Student: How can a small protein cover a surface that mixes oily side chains with charged ones, without stranding those charges away from water? My target is a flowering-plant glutathione S-transferase, and my starting point is a 63-residue minibinder.

Target: MIGAIRAMNSGLSVDNYCSVVTVGRKTWATKGEELEAAKMEFIETYKILEGELGDKPYFGGENFGYLDVALIPFYSWFYAYEIFGNFNIETQCPKIVAWAKRCMKRASVSKSLADFHKVHEYALKLRKKHGID

Starting binder: SERKVVILILILLEMLKNGQYDEAIKKMKSSDFDKEELFQFPDVFKLIFQFAKEEREKEEKRE

Predicted structure:
């Protein structure tokens, strides 16, 4: 198990991918001081990803690959994250947003990702169900 | 938990990278997770399947 997970060593480990998932969830699923801390963690996590992207057009290198598949679905959540966290992701992590827009030019990506407004609407329902708002 | 879903996603991606398309599909379908825990992941699974279909079609066309 550990060895198979490390086979993605050029970009993601279990711990690194868990961090991406966790900071996203905290940004829509918390409030107050916890949300402010989550926003700081979110920005820090995505700046690390910007460093790993470097000058490459994709995390997979010159071509869209499996690392990009793992990461691009979170772009559909950025609208919700920005609203709940009251921040702008493009300002903080411009390379990540440019990368996401490149990925979205692929029909397979744009057809697979949920509409940003519907994700926000569903997140609002989850927040109310769990007593966050 | 989110960690178990993360591990599944990474295993599926490794299977697909190694050309194990049918095994990856069976692994994904046999997994049992709470739908609310999967809420933020549904796009990942949909995209995994779409990308796998495209890669398999490319291999079939190289004949």
């Amino acid at each position: 198990m550990i060895g198979a997970i490390r086979a993605m060593n050029s970009g993601l480990s279990v711990d690194n991918y868990c961090s991406v998932v966790t900071v996203g969830r905290k940004t829509w699923a918390t409030k107050g001081e916890e949300l402010e801390a989550a926003k700081m963690e979110f920005i820090e996590t995505y700046k690390i990803l910007e460093g790993e992207l470097g000058d490459k057009p994709y995390f997979g290198g010159e071509n869209f690959g499996y690392l990009d598949v793992a990461l691009i679905p979170f772009y559909s959540w950025f609208y919700a994250y920005e609203i709940f966290g009251n921040f702008n992701i493009e300002t903080q992590c411009p390379k990540i947003v440019a990368w996401a827009k490149r990925c979205m030019k692929r029909a397979s990506v744009s057809k697979s990702l949920a509409d940003f407004h519907k994700v926000h609407e569903y997140a609002l329902k989850l927040r109310k169900k769990h007593g966050i708002d | 938990s989110e960690r178990k879903v993360v591990i599944l996603i990474l295993i599926l991606l490794e299977m697909l990278k190694n050309g194990q398309y049918d095994e990856a599909i069976k692994k994904m379908k046999s997994s049992d997770f709470d739908k609310e825990e999967l809420f933020q992941f549904p796009d990942v699974f949909k995209l995994i399947f779409q990308f796998a279909k495209e890669e398999r079609e490319k291999e079939e066309k190289r004949e």

Tutor: The binder meets this mostly helical site chiefly through its first and third helices. Each candidate adds substitutions to the incumbent, the best design so far, and is compared with it. All structures and binding effects here are computed, not measured.

Student: Would Q50→N hurt the binder's grip on the target?

Tutor: No, it is predicted to improve it. On helix 3, glutamine only grazes target S108. The shorter asparagine rests against target S108 and K111 and hydrogen-bonds to S112, so its amide seems better placed. This becomes the incumbent.

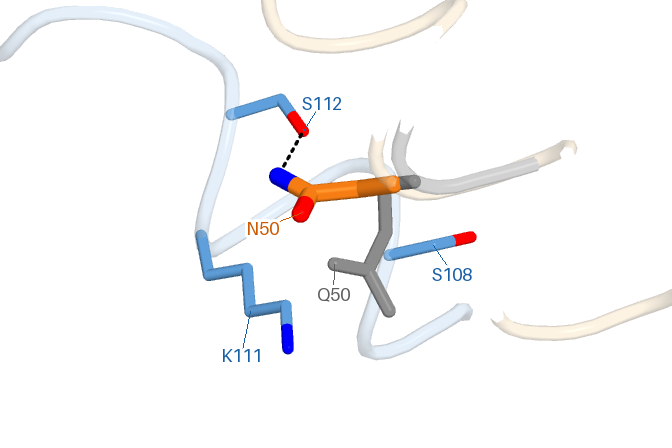
Q50→N, with the old side chain gray, the new one orange, and target S108, K111 and S112 blue. Throughout, dashed lines are the polar contacts of just the one model drawn; a bond that most other predictions lack is treated as absent in the text.

Student: Should I prioritize E55→D?

Tutor: No, predicted binding falls. This helix 3 glutamate forms a salt bridge with target R106, whereas aspartate hydrogen-bonds to target Y66 instead. The charge is the same, but the reach is probably too short. E55 stays.

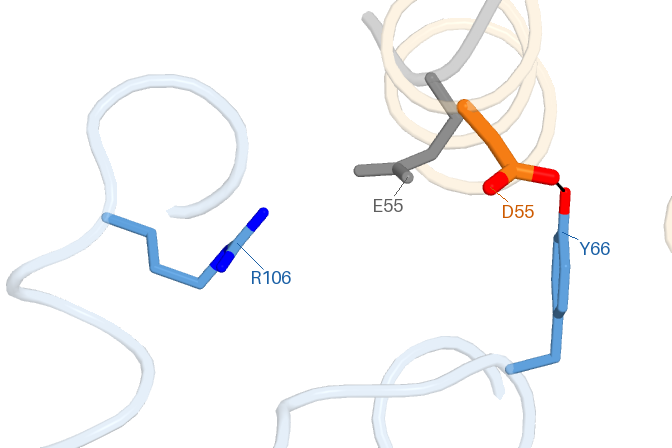
E55→D beside target Y66 and R106.

Student: What's the verdict on F51→P?

Tutor: Very unfavorable: much weaker predicted binding. Phenylalanine lies against target F64, V69 and R106, while the proline variant cannot be placed reliably. Proline removes the aromatic ring and a backbone hydrogen-bond donor, plausibly disturbing helix 3 too.

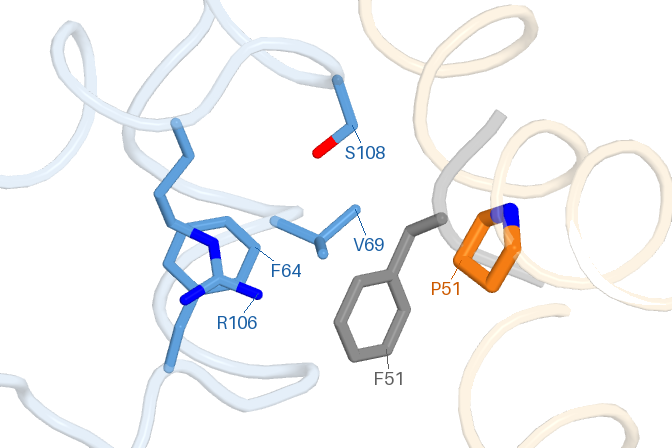
F51→P with target F64, V69, R106 and S108.

Student: Is Q40→E together with F51→Y bad news?

Tutor: No, good news: predicted binding rises, and both enter the incumbent. On helix 3, Q40 brushes target R25, whereas E40 touches target L126, pairs with K129 and hydrogen-bonds to H130. Tyrosine keeps the ring's contacts with target F64, V69 and R106. Neither substitution is tested alone, so the credit cannot be divided.

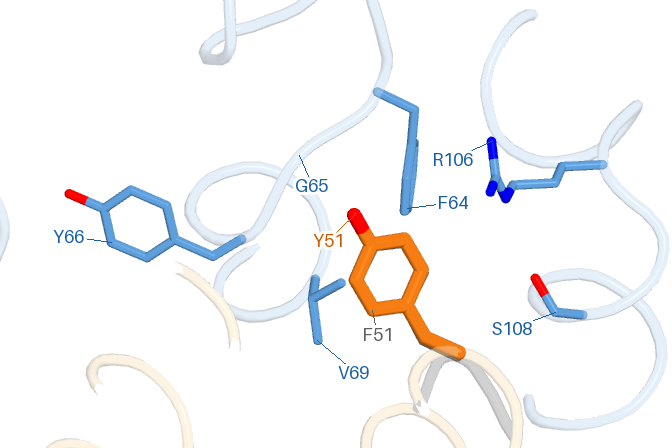
F51→Y among target F64, Y66, V69 and R106.

Student: Does E2→D with Y51→Q make a better binder?

Tutor: No, a far worse one by prediction. On helix 1, aspartate preserves the salt bridge to target R25. Glutamine trades the ring's packing for a hydrogen bond to target S108. Losing the ring is the likelier cause, though the pair leaves that unproven.

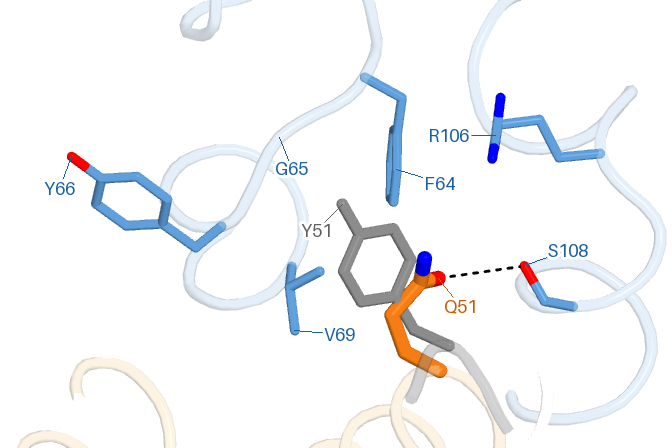
Y51→Q with target F64, V69, R106 and S108.

Student: How would you rate N50→R?

Tutor: Neutral for predicted binding, so N50 stays. Arginine keeps the hydrogen bond to target S112 and adds one to the backbone of target K111. Binder K46 loses its own bond to that backbone, which may cancel the gain.

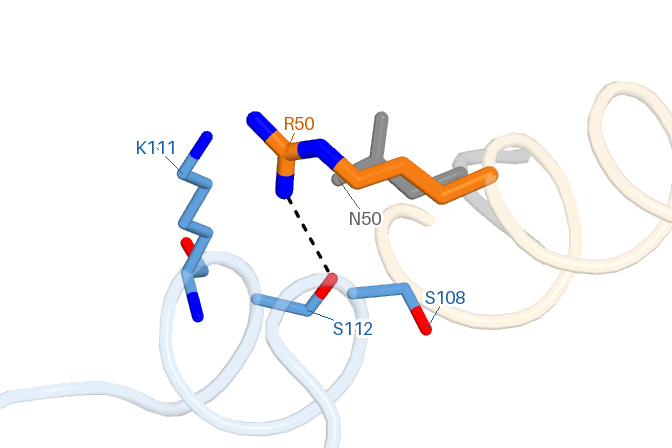
N50→R beside target S108, K111 and S112.

Student: Would L13→F hurt the grip?

Tutor: Yes, it is expected to weaken it. This helix 1 leucine sits against target V69 and A70. Phenylalanine keeps both and reaches target Y17, but contacts shift around binder F39 and E40. The extra bulk may change how the binder seats.

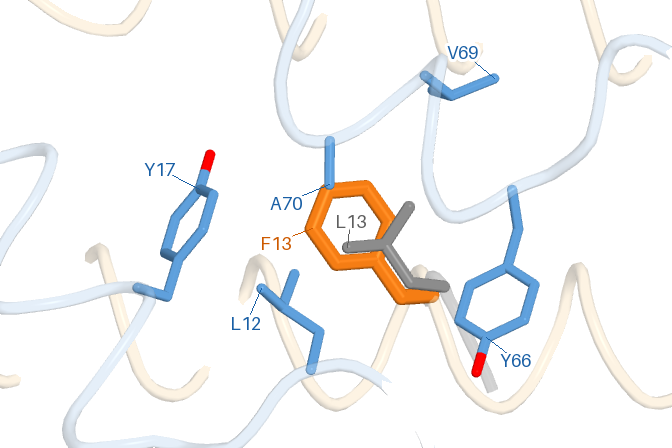
L13→F among target Y17, V69 and A70.

Student: Should I prioritize L13→M with I48→R?

Tutor: No, predicted binding falls sharply. Beforehand, binder L13 contacts target V69 and A70, and I48, on helix 3, skims that same valine. Afterwards there is no dependable bound arrangement. A charge beside this oily patch is a plausible culprit, but methionine may contribute.

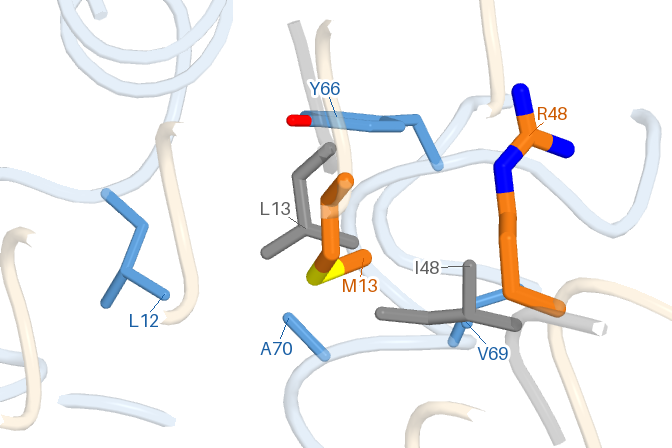
L13→M and I48→R with target L12, Y66, V69 and A70.

Student: What's the verdict on I7→Y?

Tutor: Indifferent: no real predicted change. On helix 1, tyrosine makes fuller contact with target V14 than isoleucine does, but covering more of that valine apparently adds little. I7 stays.

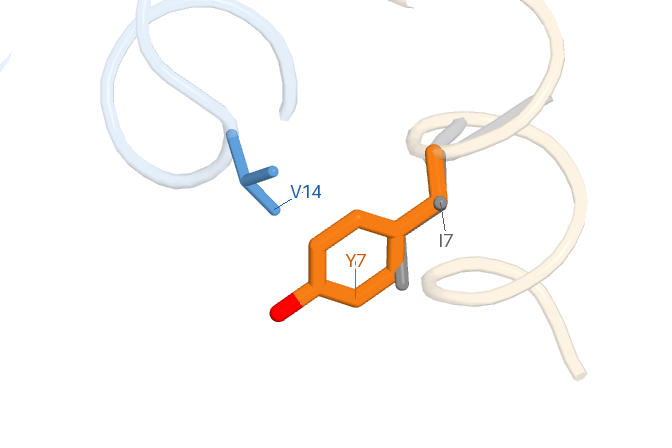
I7→Y beside target V14.

Student: Frankly, is K17→Q with Y51→H bad news?

Tutor: Yes, modelled binding suffers badly. On helix 1, glutamine contacts target Y66 as lysine does. Histidine retains target F64 and V69 but exchanges R106 for Y66. Its smaller, more polar ring may suit this patch poorly, although either substitution could be responsible.

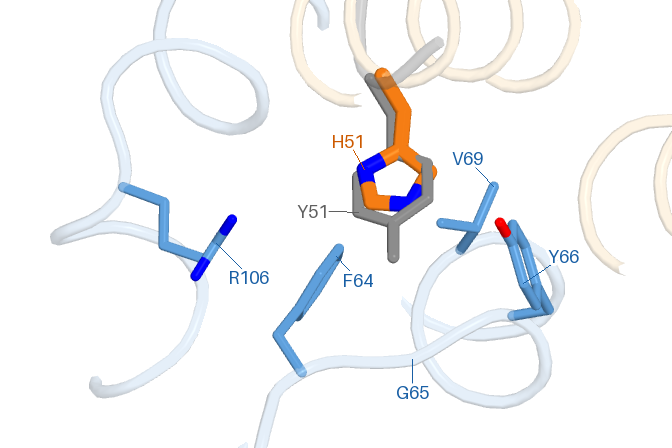
Y51→H among target F64, Y66, V69 and R106.

Student: Does R3→I make a better binder?

Tutor: No, it is predicted to be no different. Near the start of helix 1, arginine lightly touches target V14 and D15, and isoleucine is equally marginal against V14 and C18. Little seems at stake, and R3 stays.

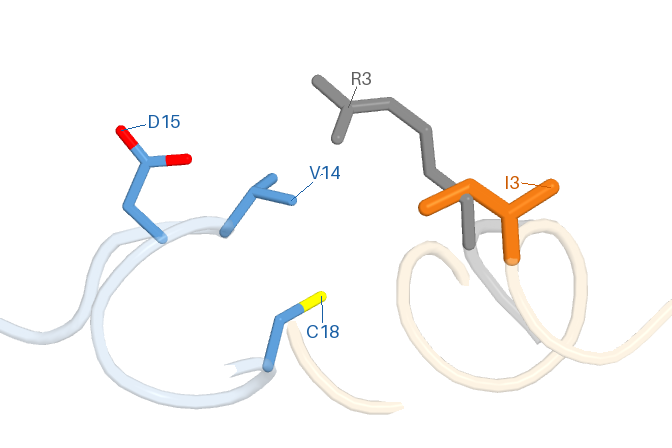
R3→I near target V14, D15 and C18.

Student: Rate K58→R for me.

Tutor: Most likely neutral, by prediction. Either side chain puts a positive charge from helix 3 near target R106, so any repulsion presumably persists. K58 stays.

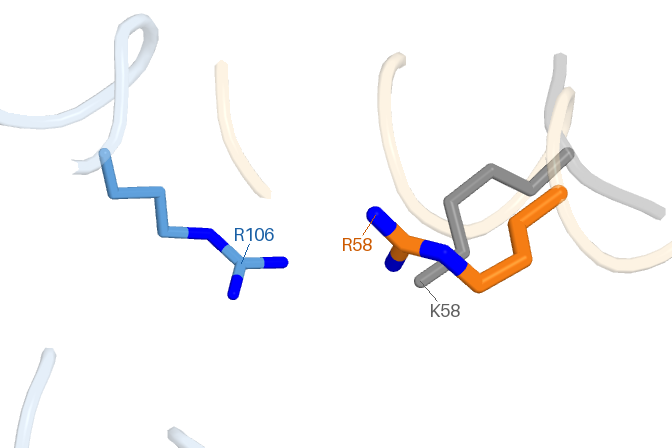
K58→R near target R106.

Student: Would N50→V loosen the grip?

Tutor: No, predicted binding holds steady. Valine touches target S108, giving up asparagine's contact with target K111 and hydrogen bond to S112. That bond therefore looks dispensable, and may not explain asparagine's advantage over glutamine. N50 stays.

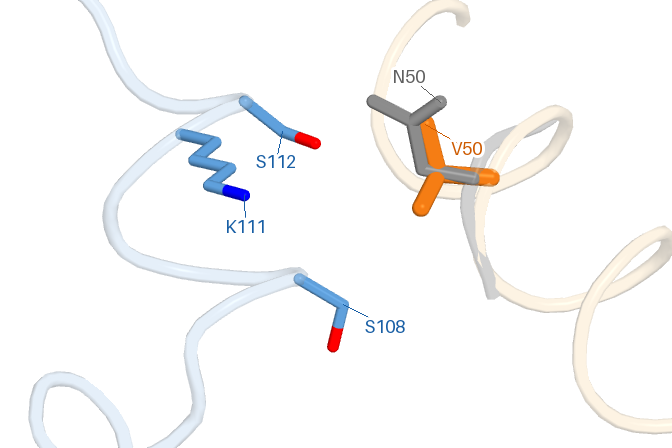
N50→V beside target S108, K111 and S112.

Student: Should E2→N be a priority?

Tutor: There is no particular reason, as computed binding is about unchanged. The salt bridge to target R25 gives way to a glancing contact. Binder E40 pairs with that arginine instead, perhaps compensating. E2 stays.

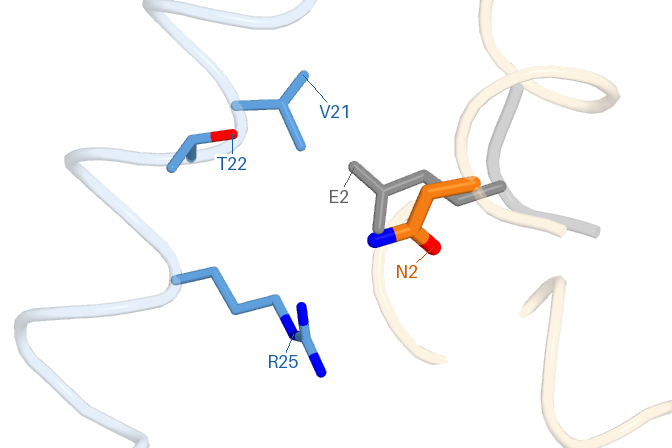
E2→N near target V21, T22 and R25.

Student: And the verdict on L16→R?

Tutor: Very unfavorable: far weaker predicted binding. This helix 1 leucine only brushes target Y66 and V69. Arginine lies against that tyrosine, while binder L10 loses target L12, S13 and Y17. A long, charged side chain here may displace the helix, so light contact is no guarantee of tolerance.

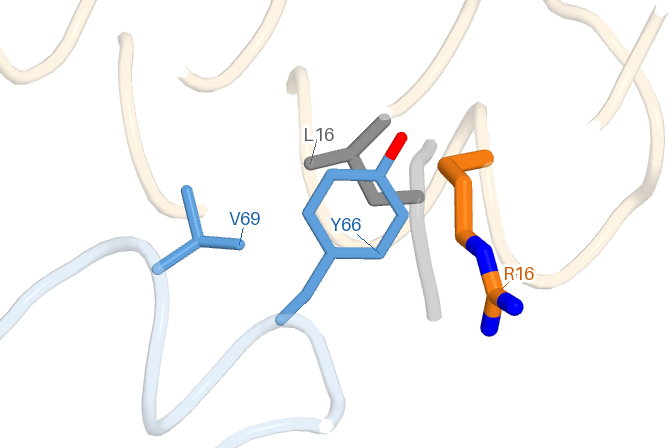
L16→R beside target Y66 and V69.

Student: Is K46→R bad news for binding?

Tutor: No, the prediction is neutral. Both helix 3 side chains touch target S112, and the hydrogen bond to the target backbone moves from K111 to S112. It looks like an even trade, and K46 stays.

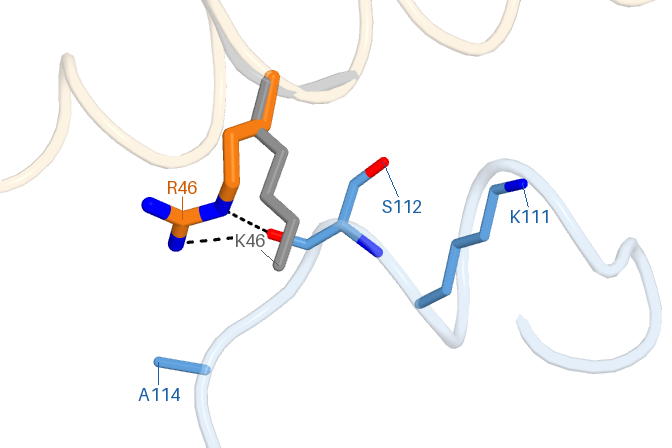
K46→R with target K111, S112 and A114.

Student: Does P42→R make a better binder?

Tutor: Yes, it is predicted to, and it joins the incumbent. Proline nestles against target P73, F74 and W77, yet arginine has no persistent target partner, so its own contacts don't explain the gain. Replacing proline may let helix 3 settle differently: binder F39 gains target W77, and binder E40 switches from target K129 to R25.

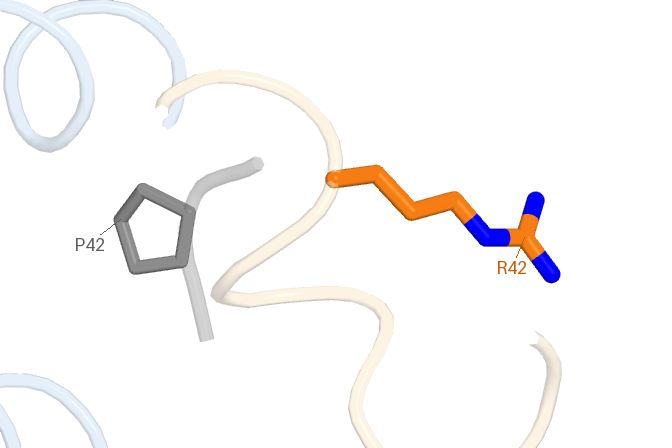
P42→R, with the old binder laid onto the new pose and no target residue close enough to draw.

Student: Which design comes out best overall?

Tutor: This incumbent, carrying Q40→E, P42→R, Q50→N and F51→Y. Its predicted binding is far better than the starting design's, and its interface is modelled with confidence.

Final binder: SERKVVILILILLEMLKNGQYDEAIKKMKSSDFDKEELFEFRDVFKLIFNYAKEEREKEEKRE

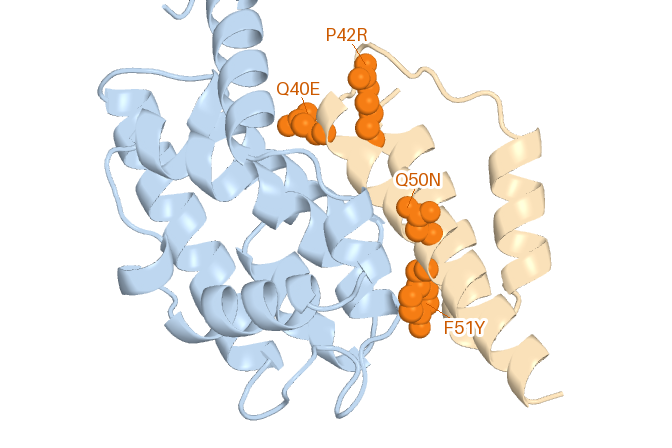
The final complex, with the target pale blue, the binder pale orange and side chains that differ from the start as orange spheres.

Student: So what does this target want from a binder?

Tutor: The predictions favor nonpolar cover around target V69, supplied by binder L13, L16, L47 and a phenylalanine or tyrosine at 51. Binder V6, I9 and L10 extend the packing along target L12 to C18, while binder F39 meets target W77 and Y122, though none of those four is varied.

Among polar contacts, they favor glutamate over aspartate at binder 55, apparently to reach target R106. Binder D43 and E54 add hydrogen bonds whose worth is untested, and E40 can pair with either of two positive target residues. At binder 50, asparagine beats glutamine, with arginine and valine about as good, and at 42 arginine beats proline. Binder positions 2, 3, 7, 46 and 58 tolerate the single substitutions tried.

The predictions argue against phenylalanine at binder 13, arginine at 16 and proline at 51. Arginine at 48 and glutamine or histidine at 51 also look worth avoiding, with less certainty because each comes paired with another substitution.